# Reshaping a minibinder against a FlxA-like protein

The starting design was an 81-residue helical minibinder, and its target was a FlxA-like family protein from Clostridium tyrobutyricum. All structures and binding outcomes here were predicted by computer, not measured.

Target sequence: MINSISSSGANIIIDNKNQKSSDNQVKILHHQEMAVQKQIESIKQNDKMDIKTKQELIKPLESQIQSIESQIQ

Starting design: SARIRIAIEVALEYAIAEFRKERGIPPERKARVAREAERAVRRRDYARAIRLLRENSLKPSEFDRKAMRLLERLLRRLEAQ

Modelled complex:
């Protein structure tokens, strides 16, 4: 429903659409964060990979998580 | 707040998806528990969803255990509001 209270139904509707779009974007970002966390765990559990290689693969993934968390803020 | 609730719901959607992939659980029980957890999330009964997954997982990974601890912390923050 678009509308409208005397302080502006258009404002209320625009705010609700922006809130839902923002909530959907936050939801997408949380899904991306969980997927990256799972990738990190998979790398940590790979017994065929030496620790230096694990660190090199995990470091950019941790940076990606920090970027995602910043966008959620 | 809505931000904490969204985080809980996304983490639970992920945890339910991982539960559906878990091997060793009788398939009919696994499907029933997953559906019940999804219903609990829709009703915002997050404690029930968490309990259903925790009590019925046979061999949770370390990631799954960390996810459950995070969910419990987030739920406590939501309930404190």
């Amino acid at each position: 429903m678009i509308n409208s209270i005397s302080s502006s139904g258009a404002n209320i509707i625009i705010d609700n659409k922006n809130q839902k779009s923002s909530d959907n974007q936050v939801k997408i970002l949380h899904h991306q964060e969980m997927a990256v966390q799972k990738q990190i765990e998979s790398i940590k559990q790979n017994d065929k990979m030496d620790i230096k290689t694990k660190q090199e693969l995990i470091k950019p993934l941790e940076s990606q998580i920090q970027s995602i968390e910043s966008q959620i803020q | 707040s809505a931000r904490i609730r969204i985080a809980i719901e996304v983490a639970l959607e992920y945890a339910i998806a991982e539960f559906r992939k878990e091997r060793g659980i009788p398939p009919e029980r696994k499907a029933r528990v997953a559906r019940e957890a999804e219903r609990a999330v829709r009703r915002r009964d997050y404690a029930r969803a968490i309990r259903l997954l925790r009590e019925n997982s046979l061999k949770p990974s370390e990631f799954d255990r960390k996810a459950m601890r995070l969910l419990e912390r987030l739920l406590r923050r939501l309930e404190a509001q």

Along binder helix 1, Ile6, Ala7, Val10 and Tyr14 covered a target strip running from Asp23 to Lys38, while Glu13 and Glu18 formed salt bridges with target Lys27 and Lys38, respectively. From helix 4, Phe63 rested against target Met34, Gln37, Lys38 and Glu41.

Each step changed the parent sequence, meaning the best binder so far.

## Step 1: Arg3Lys and Glu18Asp

With Arg3Lys and Glu18Asp, the design was predicted to bind more tightly and became the parent sequence. Arg3 had only grazed target Ile72 and Gln73, whereas Lys3 hydrogen-bonded to the Ile72 backbone. Asp18 kept the salt bridge, and binder Ile6 gained packing against target Val26.

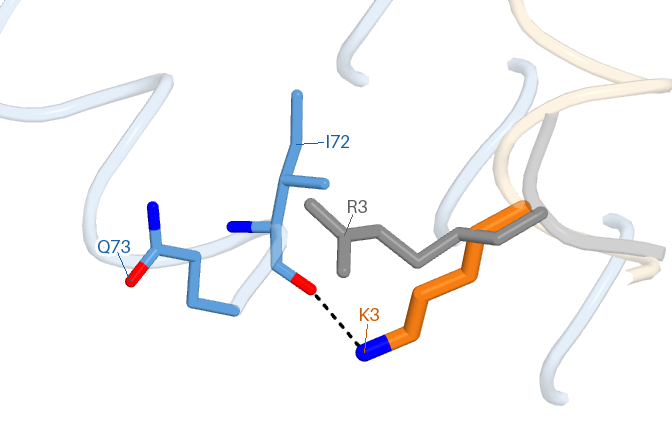
Arg3Lys beside target Ile72 and Gln73, with the old side chain gray, the new one orange and target residues blue. Here and below, any dashes link polar atoms that lie close in one sampled model; the description keeps to bonds found in a majority of the models.

## Step 2: Asp18Glu and Lys66Leu

Asp18Glu and Lys66Leu tightened predicted binding, and both were kept. The longer glutamate lay against target Lys38 while pairing with its charge. On helix 4, Leu66 brushed target Gln37 and Glu41, where lysine had held no steady contact. Either change may have outweighed the loss of binder Lys3's hydrogen bond.

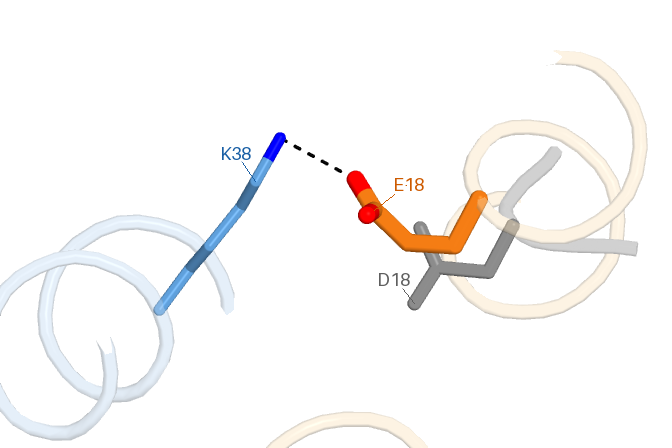
Asp18Glu beside target Lys38.

## Step 3: Ser61Phe and Glu62Gln

The Ser61Phe and Glu62Gln variant was predicted to bind far more weakly, with no reliable placement on the target. Ser61 had sat in a loop without lasting target contact, while Glu62 had leaned on target Gln45. Added bulk or lost charge may have disturbed the start of helix 4.

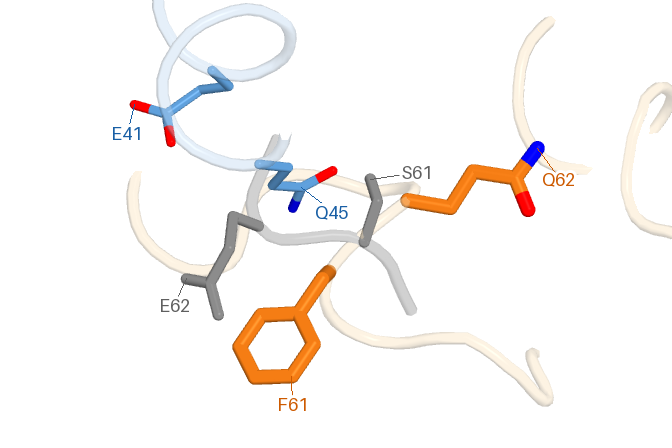
Ser61Phe and Glu62Gln overlaid on the parent's pose, near target Glu41 and Gln45.

## Step 4: Ala11Met

Ala11Met alone weakened predicted binding sharply. The alanine, on helix 1, had nestled against target Met34, and the variant found no convincing fit. There was probably too little room for methionine.

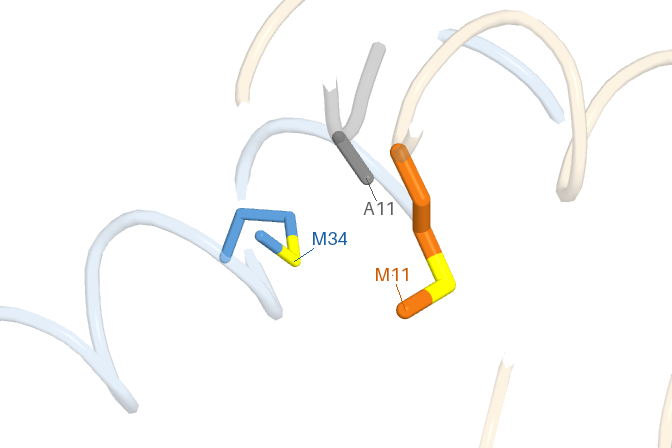
Ala11Met beside target Met34.

## Step 5: Ala2Val, Lys3Phe and Glu62Phe

Together, Ala2Val, Lys3Phe and Glu62Phe gave a design expected to bind much more weakly. Ala2 had skimmed target Asp23, Lys3 had grazed target Val26 and Ile72, and Glu62 had met target Gln45. The new complex was uncertain, but greasier side chains may have suited these largely polar edges poorly.

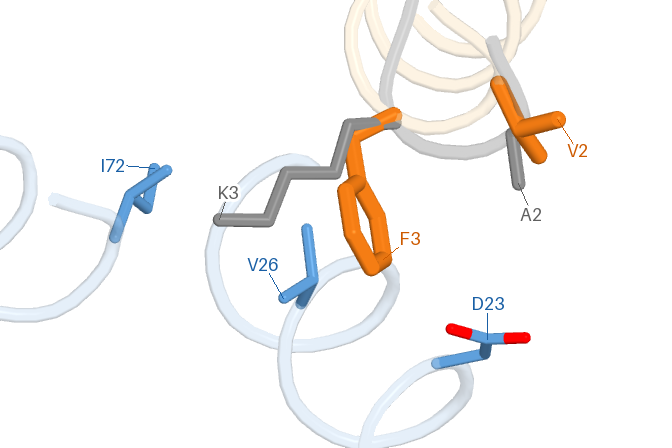
Ala2Val and Lys3Phe near target Asp23, Val26 and Ile72.

## Step 6: Ile6Glu, Leu70Lys and Leu75Glu

Predicted binding fell steeply with Ile6Glu, Leu70Lys and Leu75Glu, leaving no trustworthy pose. Ile6 had packed against target Asp23 and Lys27, Leu70 had lightly touched target Met34, and Leu75 had no regular target partner. Glu6 may have repelled target Asp23, while replacing the leucines with charges could have destabilized the binder.

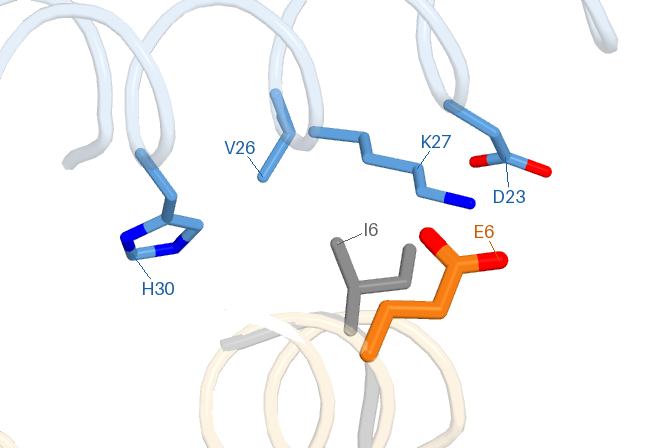
Ile6Glu among target Asp23, Val26, Lys27 and His30.

## Step 7: Val10Ser and Tyr14Thr

After Val10Ser and Tyr14Thr, the design was predicted to bind far more weakly. Val10 had covered target His30 and His31, while Tyr14 had lain against target His31 and Met34 and hydrogen-bonded to the His31 backbone. The small polar replacements yielded no dependable complex, probably because they left this central patch uncovered.

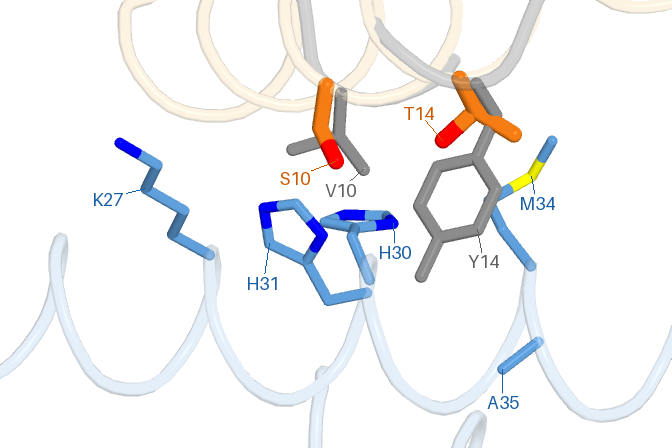
Val10Ser and Tyr14Thr overlaid on the parent's pose, with target Lys27, His30, His31, Met34 and Ala35.

## Step 8: Glu18Gln, Lys21Leu and Leu66Lys

Glu18Gln, Lys21Leu and Leu66Lys made computed binding much weaker and the pose uncertain. Removing Lys21 took a like charge away from target Lys38, but neutral Gln18 could not preserve the salt bridge there. That loss may have mattered, as may replacing Leu66 beside target Gln37 and Glu41.

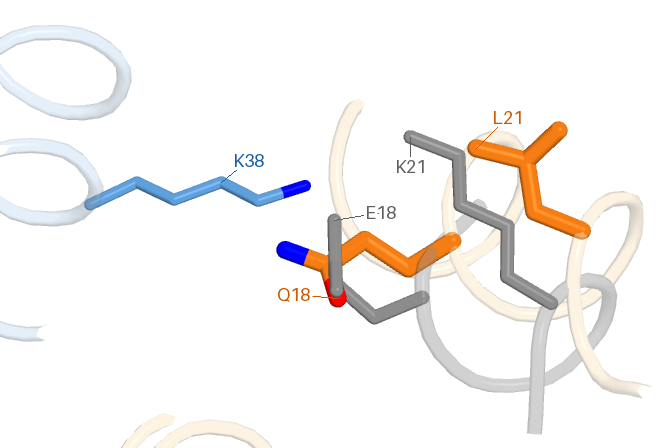
Glu18Gln and Lys21Leu near target Lys38.

## Step 9: Glu13Ser, Glu62Gln and Phe63Leu

A design carrying Glu13Ser, Glu62Gln and Phe63Leu was predicted to bind far more weakly and could not be placed reliably. Glu13 had scarcely reached target His31, and Glu62 had rested on target Gln45. Phe63 had spanned the target from Met34 to Glu41, making its lost ring a plausible cause.

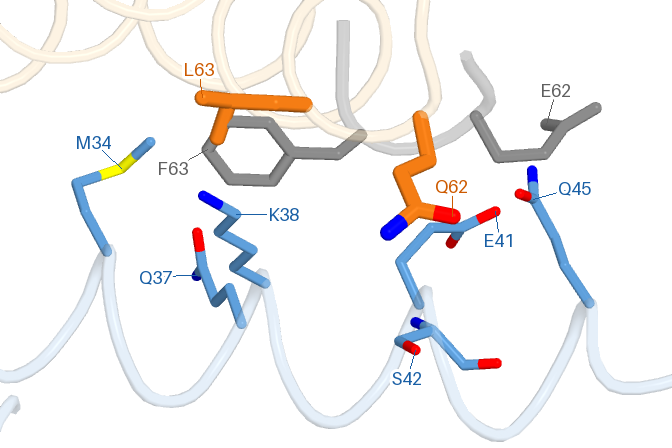
Phe63Leu and Glu62Gln with target Met34, Gln37, Lys38, Glu41, Ser42 and Gln45.

## Step 10: Asp64Ala

With Asp64Ala, the design was predicted to bind far more tightly and became the parent sequence. Neither residue made steady target contact, so the effect was presumably indirect: alanine favors helices and may have steadied helix 4. Elsewhere, binder Lys3 regained its hydrogen bond to target Ile72, Tyr14 added one to target His31, and Leu66 settled against target Glu41. Binder Glu18 lost its packing but kept its salt bridge.

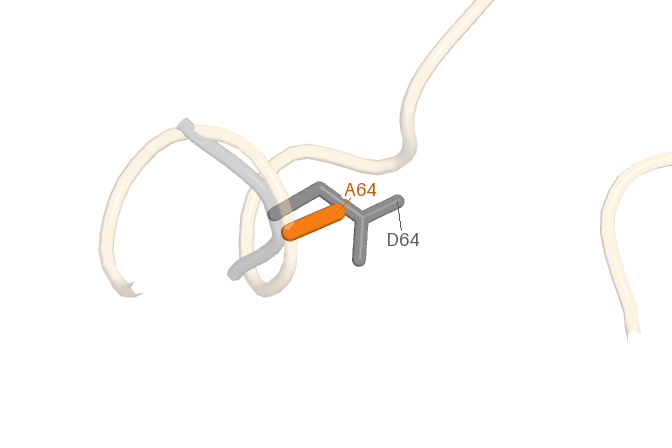
Asp64Ala, with no target residue close enough to show.

## Step 11: Ile6Val, Ala7Leu and Leu66Asn

Modelled binding was much weaker with Ile6Val, Ala7Leu and Leu66Asn. Val6 retained isoleucine's partners, and Leu7 reached beyond target His30 to Val26 and Ile72. However, Asn66 let go of target Glu41, and binder Glu62 stopped packing against target Gln45. With new hydrogen bonds also appearing, the contacts did not readily explain so large a drop.

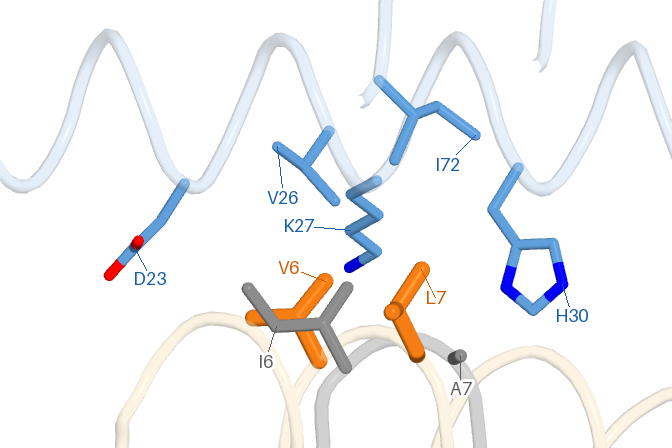
Ile6Val and Ala7Leu with target Asp23, Val26, Lys27, His30 and Ile72.

## Step 12: Ala11Ile and Tyr14Pro

Ala11Ile and Tyr14Pro produced a variant predicted to bind far more weakly, without a credible pose. Proline could not reproduce tyrosine's hydrogen bonds to target His31 and may have kinked helix 1. Isoleucine, like methionine earlier, may have crowded target Met34.

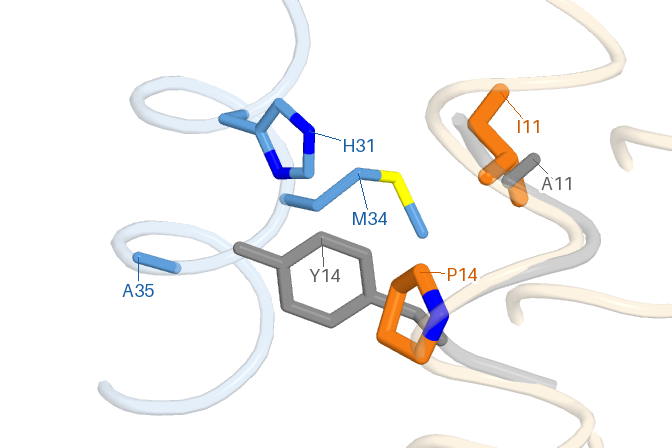
Ala11Ile and Tyr14Pro overlaid on the parent's pose, near target His31, Met34 and Ala35.

## Step 13: Ala2Arg, Lys3Gln and Glu18Asp

Combining Ala2Arg, Lys3Gln and Glu18Asp weakened predicted binding. Arg2 gained a salt bridge to target Asp23, but Gln3 lost the hydrogen bond to target Ile72. Unlike in step 1, the shorter Asp18 failed to bridge to target Lys38. Binder Ile6 and Tyr14 also lost contacts, and the losses apparently outweighed the gain.

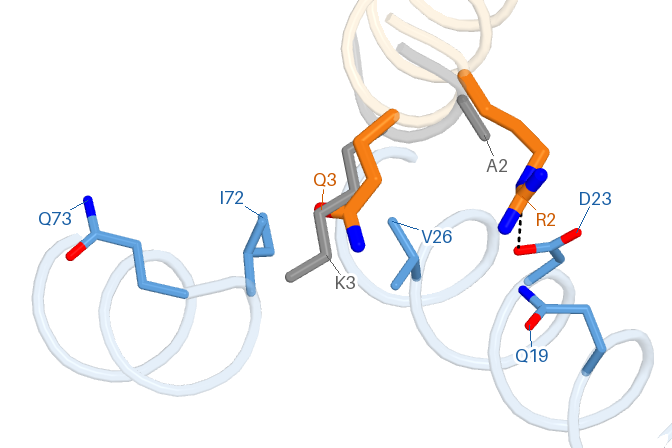
Ala2Arg and Lys3Gln with target Gln19, Asp23, Val26, Ile72 and Gln73.

## Step 14: Lys3Arg, Tyr14Trp and Arg35Glu

The Lys3Arg, Tyr14Trp and Arg35Glu variant was predicted to bind more tightly, and all three changes were carried forward. Arg3 kept the bond to target Ile72, added one to Ser22 and lay against Val26. Trp14 gave up the backbone bond but still hydrogen-bonded to target His31, spreading its larger ring over Met34, Ala35 and Lys38. Binder position 35, on helix 2, had no steady target contact either way. Broader coverage probably helped, though no change was isolated.

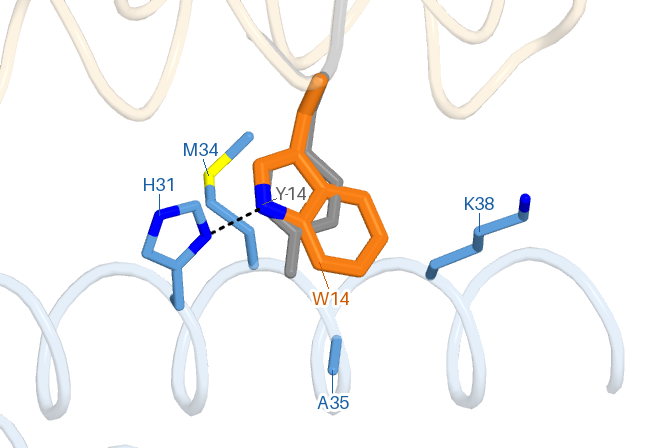
Tyr14Trp with target His31, Met34, Ala35 and Lys38.

## Step 15: Glu13Ala, Lys21Tyr and Phe63Tyr

Glu13Ala, Lys21Tyr and Phe63Tyr greatly weakened predicted binding and left the pose unresolved. Glu13 had only brushed target His31, and Lys21 had sat near target Lys38. Phe63 had been closely packed, so an added hydroxyl may have been hard to accommodate.

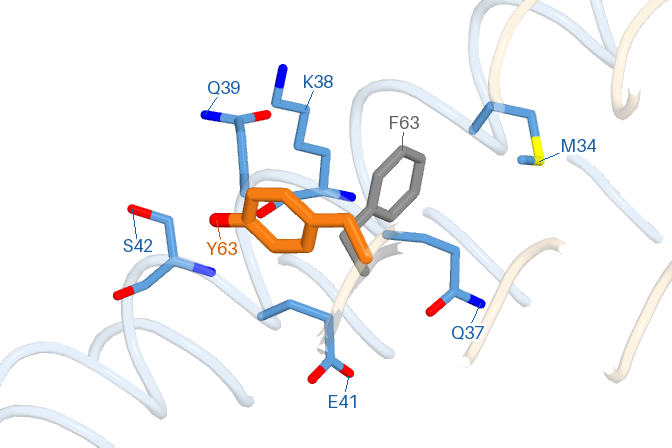
Phe63Tyr overlaid on the parent's pose, with target Met34, Gln37, Lys38, Gln39, Glu41 and Ser42.

## Step 16: Ile6Glu, Phe63Tyr and Leu66Glu

With Ile6Glu, Phe63Tyr and Leu66Glu, the design was expected to bind much more weakly. No reliable complex emerged once these hydrophobic contacts became more polar. The glutamates replaced residues touching target Asp23 and Glu41, suggesting charge repulsion.

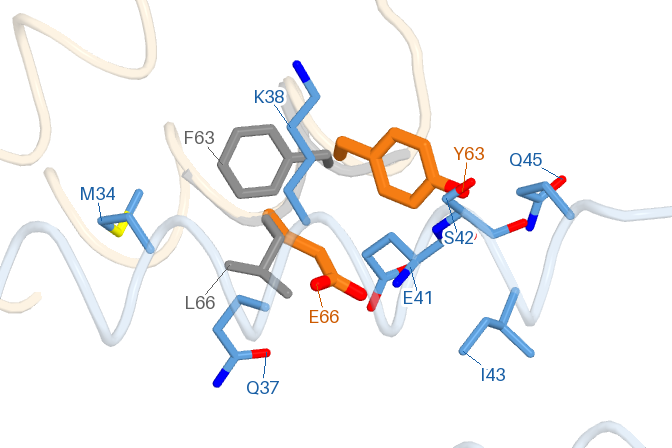
Phe63Tyr and Leu66Glu overlaid on the parent's pose, with target Met34, Gln37, Lys38, Glu41, Ser42, Ile43 and Gln45.

## Step 17: Glu62Asp and Phe63Leu

Far weaker binding was predicted for Glu62Asp and Phe63Leu. Of phenylalanine's target partners, Leu63 kept only Lys38. Asp62 hydrogen-bonded to target Gln45 but approached the like charge of target Glu41, and binder Glu18 lost its salt bridge. Poorer packing and charge pairing probably both contributed.

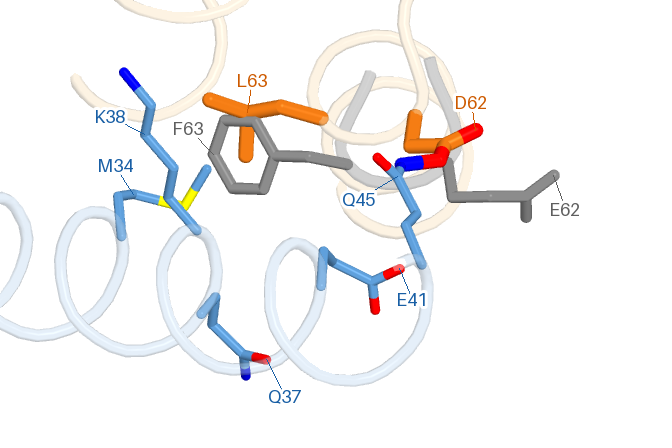
Glu62Asp and Phe63Leu with target Met34, Gln37, Lys38, Glu41 and Gln45.

## What this target wants

The best design came from step 14 and was predicted to bind far more tightly than the start. Its net changes were Tyr14Trp, Arg35Glu, Asp64Ala and Lys66Leu.

Final design: SARIRIAIEVALEWAIAEFRKERGIPPERKARVAEEAERAVRRRDYARAIRLLRENSLKPSEFARLAMRLLERLLRRLEAQ

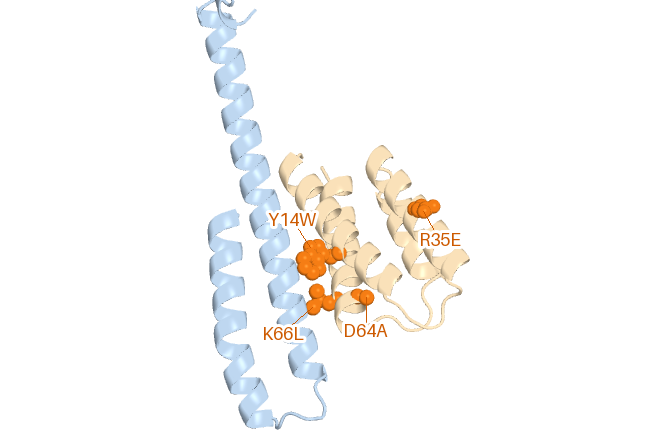
The final complex, with the target pale blue, the binder pale orange and side chains that differ from the start as orange spheres.

The predictions favored a hydrophobic face on binder helix 1: Ile6, Ala7 and Val10 along target Asp23 to His31, a small Ala11, and a hydrogen-bonding aromatic at position 14. At its ends, they favored a long basic side chain at position 3, reaching the backbone of target Ile72, and an acid at position 18, pairing with target Lys38. On helix 4, they favored Glu62 against target Gln45, Phe63 across target Met34 to Glu41, Leu66 beside target Glu41, and alanine at the noncontacting position 64.

The predictions argued against bulk at binder position 11, acids at 6 or 66, small polar residues at 10 and 14, and replacing Phe63. Only the first was tested alone, so the other warnings remained less certain.